Biochemist: How does a small helical protein grip a surface that mixes greasy side chains, charged groups and exposed backbone? The target is a MaoC-like domain-containing protein: MIDVQIGQELPSLEIEVTRTTAVMYAGASGDFNPIHHSDHAAQAVGMPQVIIHGMWTMGAALRVVTDWIGDPTRVVNYFVRFTKPLPLPDDGVGAKMLVTAKVSAVDEGLATIAIEAKNGEEKLLGAAKAQVRLD

The starting design is a 90-residue minibinder: QSLKAIYNMANNFDREVFLAHYGMILSLRYRIKELKAIIKNPKAFGNLTPKDIEDAKIELKEAIAMRKEVKKRFPRYLKRFLKRFARENQ

Structural biologist: It has to cover nonpolar patches while giving polar groups partners to replace water. Every structure and binding change here is computed, not measured.

Biochemist: Binder S27 hydrogen-bonds to target Y78's backbone, while binder M66 and Y77 graze target M55 and A28. What would you expect from S27V+M66F+Y77F?

Structural biologist: Stronger binding, probably, so all three mutations carry forward. Binder V27 and L26 now pack against target Y78, and binder Y22 bonds to target V75's backbone. Both phenylalanines stay peripheral. Better packing along the target's strand may explain it, but no mutation is isolated.

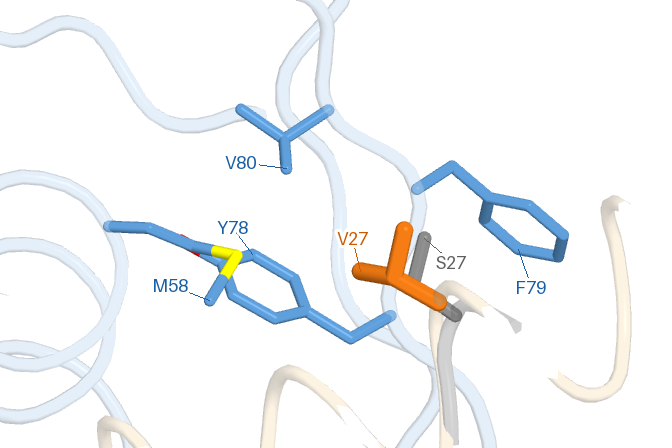
S27V beside target M58, Y78, F79 and V80, with the old side chain gray, the new orange and the target blue. In every panel, a dashed line is a polar contact in that particular model; the text follows the consensus of the predictions, so the two can differ.

Biochemist: Binder R15 lies against target R63 and forms a salt bridge with target D67. Which way does affinity move with R15Q?

Structural biologist: It is predicted to stay put, and ties leave the best design so far unchanged. Glutamine only brushes those residues, suggesting the salt bridge is dispensable.

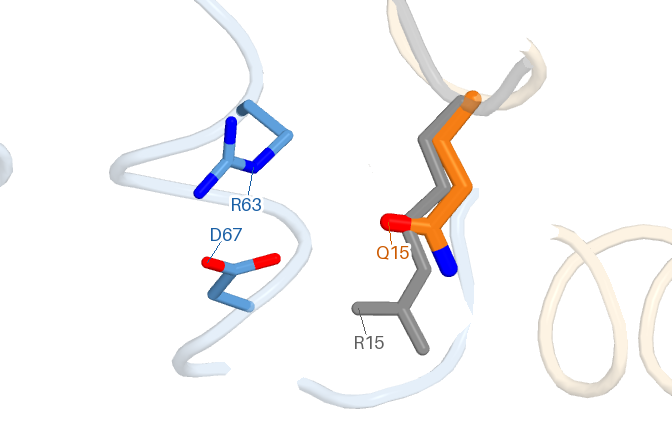
R15Q beside target R63 and D67.

Biochemist: Binder Y30 rests on target F79. Does Y30Q hurt or help?

Structural biologist: Neither, by prediction. Glutamine keeps that contact and hydrogen-bonds to target N77, perhaps offsetting the lost ring.

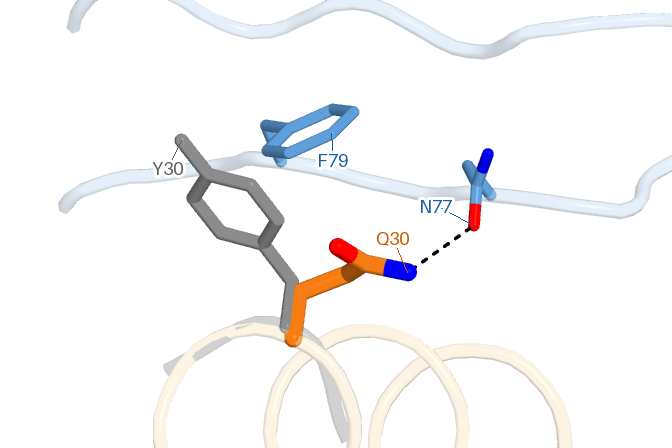
Y30Q beside target N77 and F79.

Biochemist: Binder E16 hydrogen-bonds to target W56, touches target A60 and pairs with target R63. What should E16D do?

Structural biologist: Expect roughly unchanged binding. The shorter acid loses target W56 but retains the salt bridge, which may be enough.

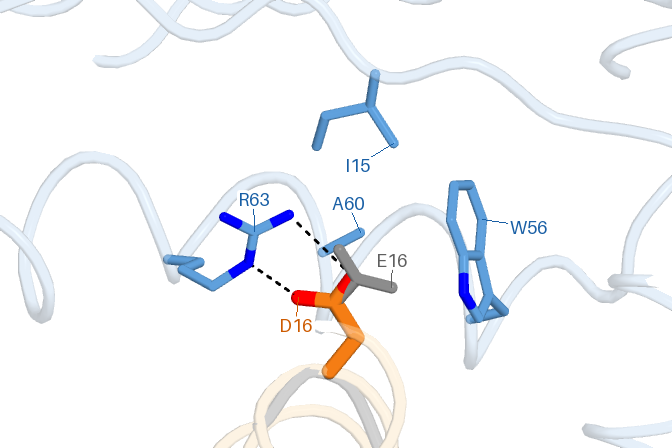
E16D among target I15, W56, A60 and R63.

Biochemist: Binder Y22 bonds to target V75's backbone. Where does Y22R send affinity?

Structural biologist: Sharply downward, in the model. Arginine keeps that bond, but binder N12 and R15 lose contacts with target R63. The ring may supply a fit that a flexible, charged chain cannot.

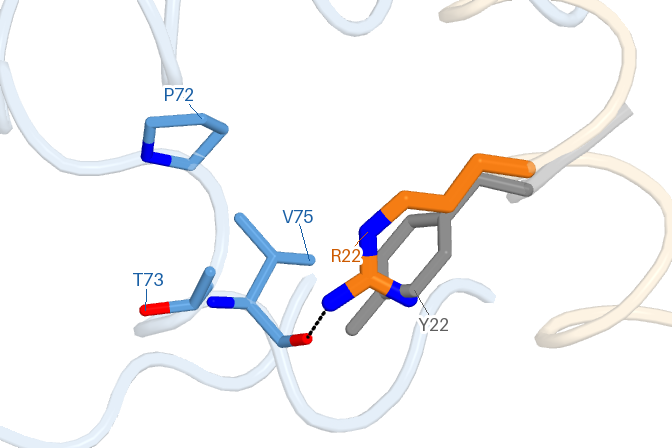
Y22R near target P72, T73 and V75.

Biochemist: Binder M24 nestles against target M55 and M58. Does M24L help or hurt?

Structural biologist: It hurts predicted binding. Leucine touches both, but binder A20 and H21 lose target M55. Its branching may disturb the neighboring packing.

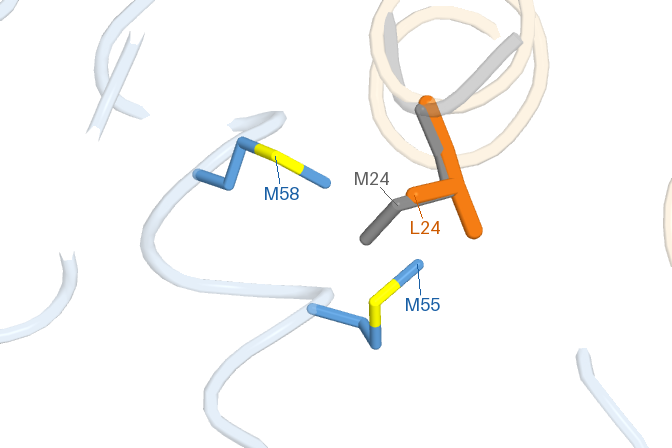
M24L beside target M55 and M58.

Biochemist: Binder Y7 bonds to target T66 and D67, binder R29 bonds to target V76 and N77, and binder F77 skims target A28. What would you expect from Y7V+R29N+F77W?

Structural biologist: Little change in modelled binding. Valine and asparagine give up those hydrogen bonds, while tryptophan settles onto target A28. Either that compensates, or the bonds contribute little.

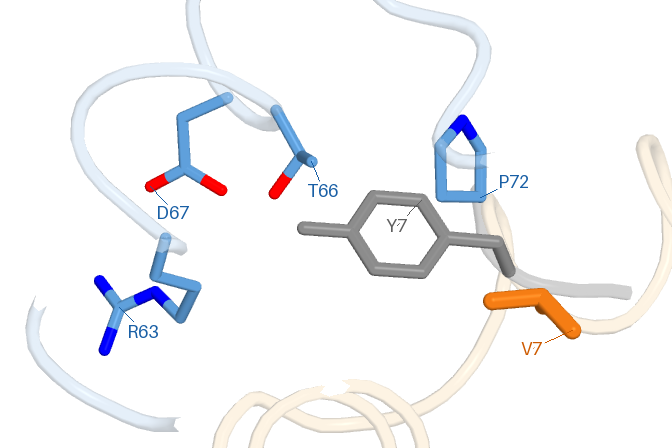
Y7V near target R63, T66, D67 and P72.

Biochemist: Binder Y7 and R15 both engage target D67, and binder V27 meets target Y78. Which way does Y7N+R15Q+V27L move affinity?

Structural biologist: Downward, by prediction. Glutamine bonds to target T66 and leucine reaches target M58 and V80, but asparagine disengages and the binder's first helix sheds contacts. That loosening may be responsible, though the mutations' effects are entangled.

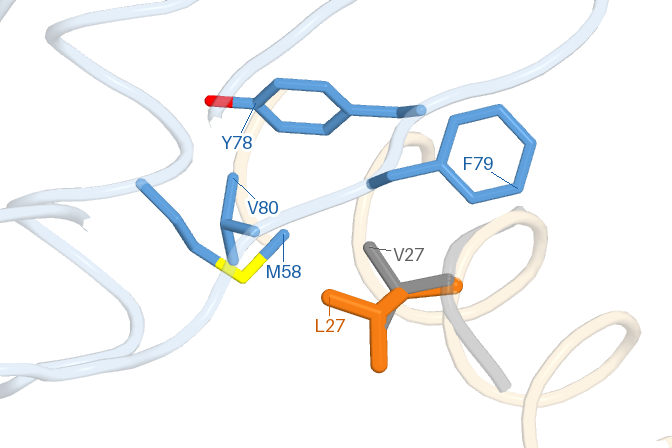
V27L among target M58, Y78, F79 and V80.

Biochemist: Binder N8 bonds to target G70's backbone, binder F18 covers target P72, and binder A20 sits against target Y25 and M55. Does N8M+F18L+A20P hurt or help?

Structural biologist: It is predicted to hurt badly. No reliable bound arrangement emerges. Proline may disrupt the binder's second helix, which makes most of the interface, but it is not tested alone.

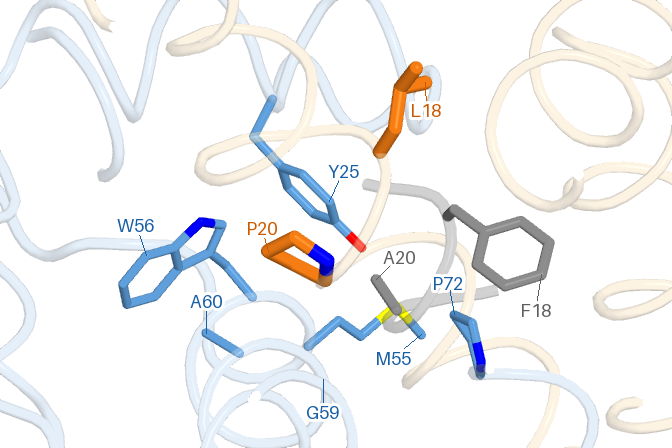
A20P and F18L with target Y25, M55, W56, G59, A60 and P72.

Biochemist: What would you expect from A20S, at that same contact with target Y25 and M55?

Structural biologist: About the same computed affinity. Serine keeps both contacts and hydrogen-bonds to target Y25, perhaps just repaying the cost of taking its hydroxyl out of water.

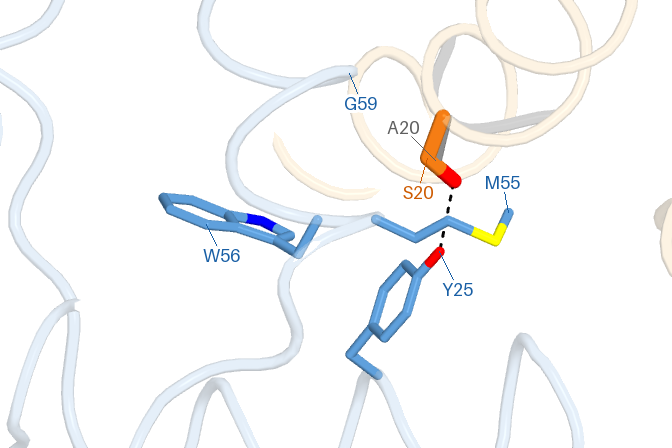
A20S among target Y25, M55, W56 and G59.

Biochemist: Y30K replaces the binder's ring on target F79. Where does affinity go?

Structural biologist: Essentially nowhere, in the model. Lysine finds no stable partner, so this ring contact appears optional.

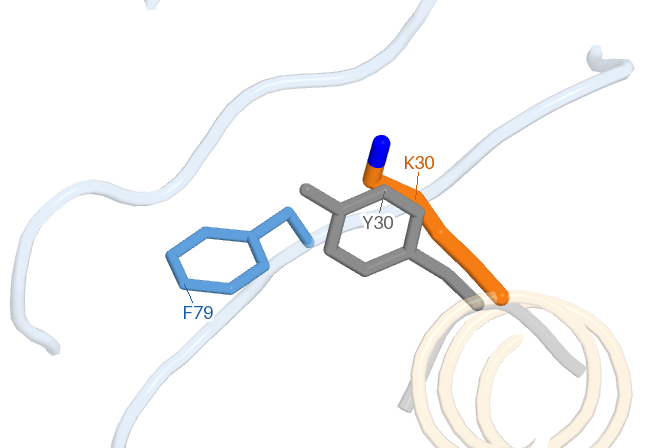
Y30K near target F79.

Biochemist: Binder Y7 bonds to target T66 and D67, binder L26 lies along target V75 through Y78, and binder F66 grazes target M55. Does Y7F+L26N+F66I help or hurt?

Structural biologist: It greatly hurts predicted binding. Phenylalanine keeps packing without the hydrogen bonds, while asparagine and isoleucine make no lasting contact. Losing leucine's nonpolar cover is a plausible cause, though not an isolated one.

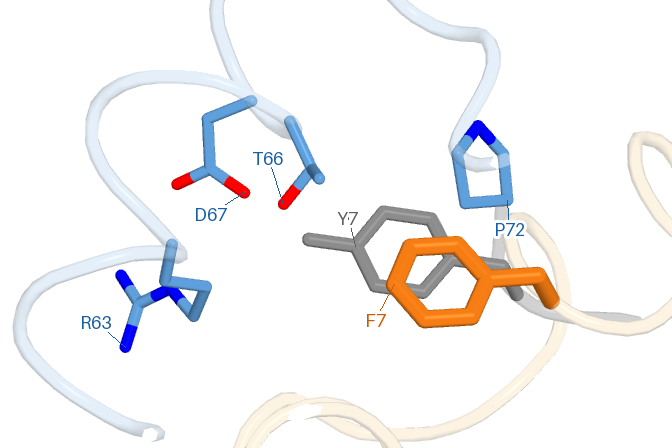
Y7F near target R63, T66, D67 and P72.

Biochemist: What should A20L do, where the binder's alanine meets target Y25 and M55?

Structural biologist: Expect much weaker binding. Leucine touches both, but binder E16 loses packing with target W56, and binder H21 with target S29. Since serine is tolerated, bulk probably wedges the surfaces apart.

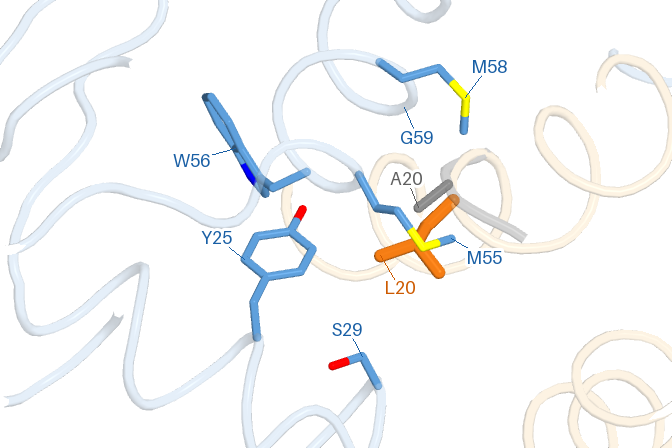
A20L among target Y25, S29, M55, W56, M58 and G59.

Biochemist: Binder N8 hydrogen-bonds to target G70's backbone. Which direction does N8D take affinity?

Structural biologist: Upward, by prediction, making this the best design so far. Aspartate only brushes target G70, and some packing with target A28 and R63 disappears. The contacts don't explain the gain.

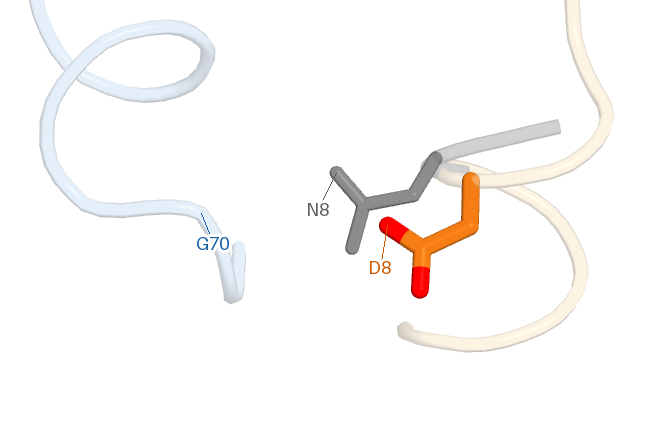
N8D near target G70.

Biochemist: Binder F13 touches target M24 and Y25, binder Y22 meets target P72 and V75, and binder V70 touches target M55. Does F13Y+Y22W+V70P hurt or help?

Structural biologist: It hurts modelled binding severely. Tyrosine adds bonds to the target's backbone, but tryptophan hardly engages and proline loses contact. A poorly fitting ring or a distorted third helix could be responsible.

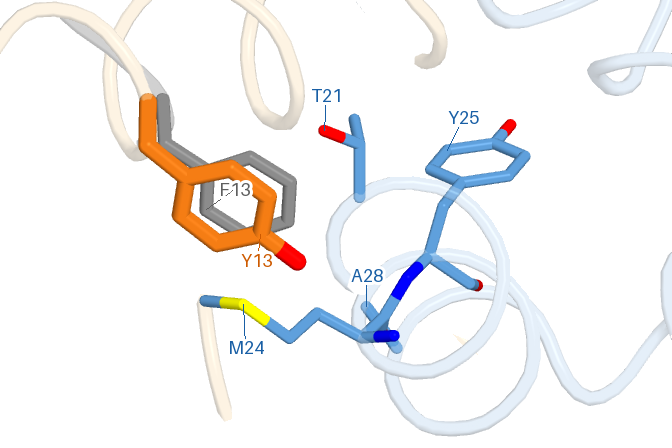
F13Y among target T21, M24, Y25 and A28.

Biochemist: Binder V27 rests on target Y78, while binder F66 and F77 skim target M55 and A28. What would you expect from V27A+F66R+F77Y?

Structural biologist: Much weaker predicted binding. Alanine makes a backbone-to-backbone bond with target Y78, the other two remain marginal, and binder F18 leaves target P72. Nonpolar bulk at these positions may matter, though where is unresolved.

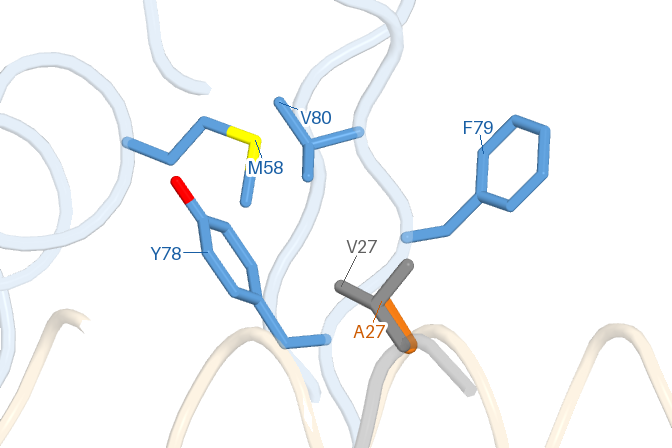
V27A among target M58, Y78, F79 and V80.

Biochemist: Binder Y30 leans on target F79. Which way does affinity move with Y30A?

Structural biologist: Downward, as computed. Alanine still touches target F79, whereas the tolerated lysine does not, so that contact is no explanation. Side-chain length may matter.

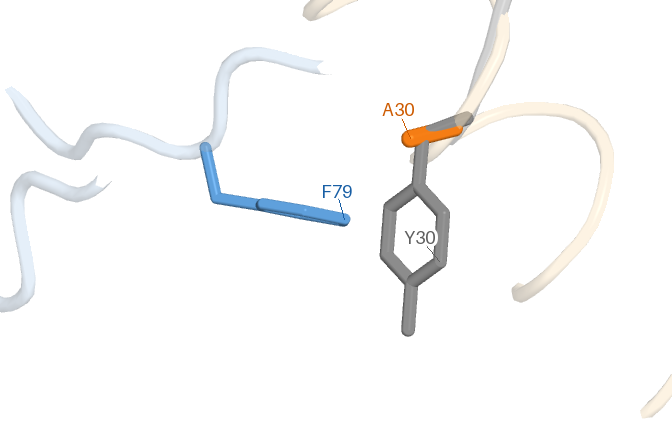
Y30A near target F79.

Biochemist: Binder E16 engages target W56 and R63, binder G23 grazes target M58, L62 and Y78, and binder R29 bonds to target V76 and N77. Does E16F+G23H+R29M help or hurt?

Structural biologist: It is predicted to hurt greatly, leaving no trustworthy placement of the binder. Lost polar pairing or crowding where glycine sat could each contribute.

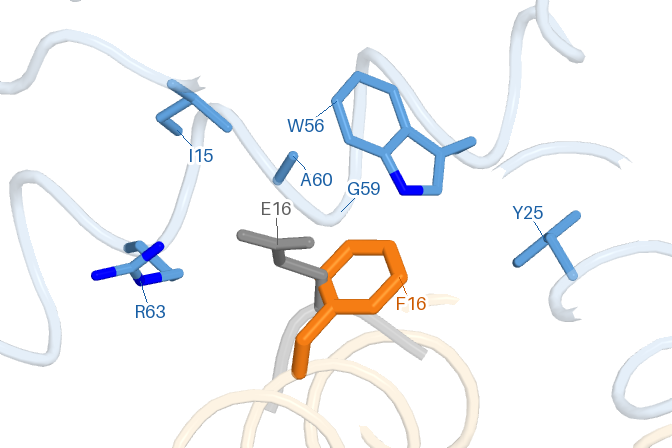
E16F among target I15, Y25, W56, G59, A60 and R63.

Biochemist: Which design comes out best overall?

Structural biologist: The one carrying N8D+S27V+M66F+Y77F, with a confidently modelled interface and far better predicted binding than the start: QSLKAIYDMANNFDREVFLAHYGMILVLRYRIKELKAIIKNPKAFGNLTPKDIEDAKIELKEAIAFRKEVKKRFPRFLKRFLKRFARENQ

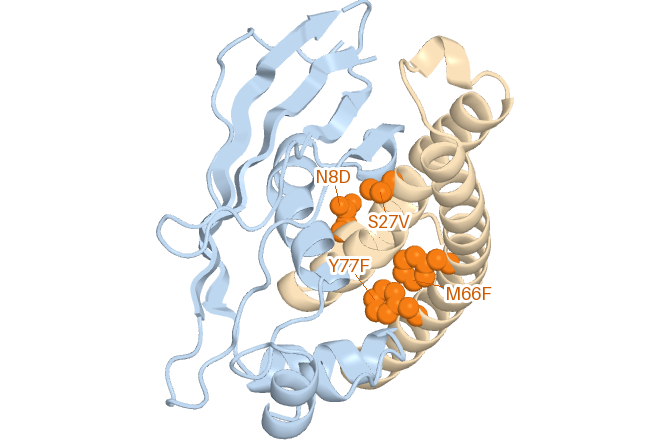
The final complex, with the target pale blue, the binder pale orange and changed side chains as orange spheres.

Biochemist: So what does this target want from a binder?

Structural biologist: The predictions favor a closely fitting second helix. On the binder, that means a small residue at 20 against target Y25 and M55, tyrosine at 22 beside target P72 and V75, and flexible methionine at 24 against target M55 and M58. Binder L26 and V27 along the target's strand, with F66 and F77 at the margin, also look favorable, though only from combined mutations.

Among the binder's polar positions, the predictions prefer aspartate to asparagine at 8, accept either acid at 16 opposite target R63, and allow tyrosine, glutamine or lysine at 30. Extra hydrogen bonds do not reliably help. They disfavor bulk at 20, arginine at 22, leucine at 24, alanine at 30 and, less certainly, proline within the helices.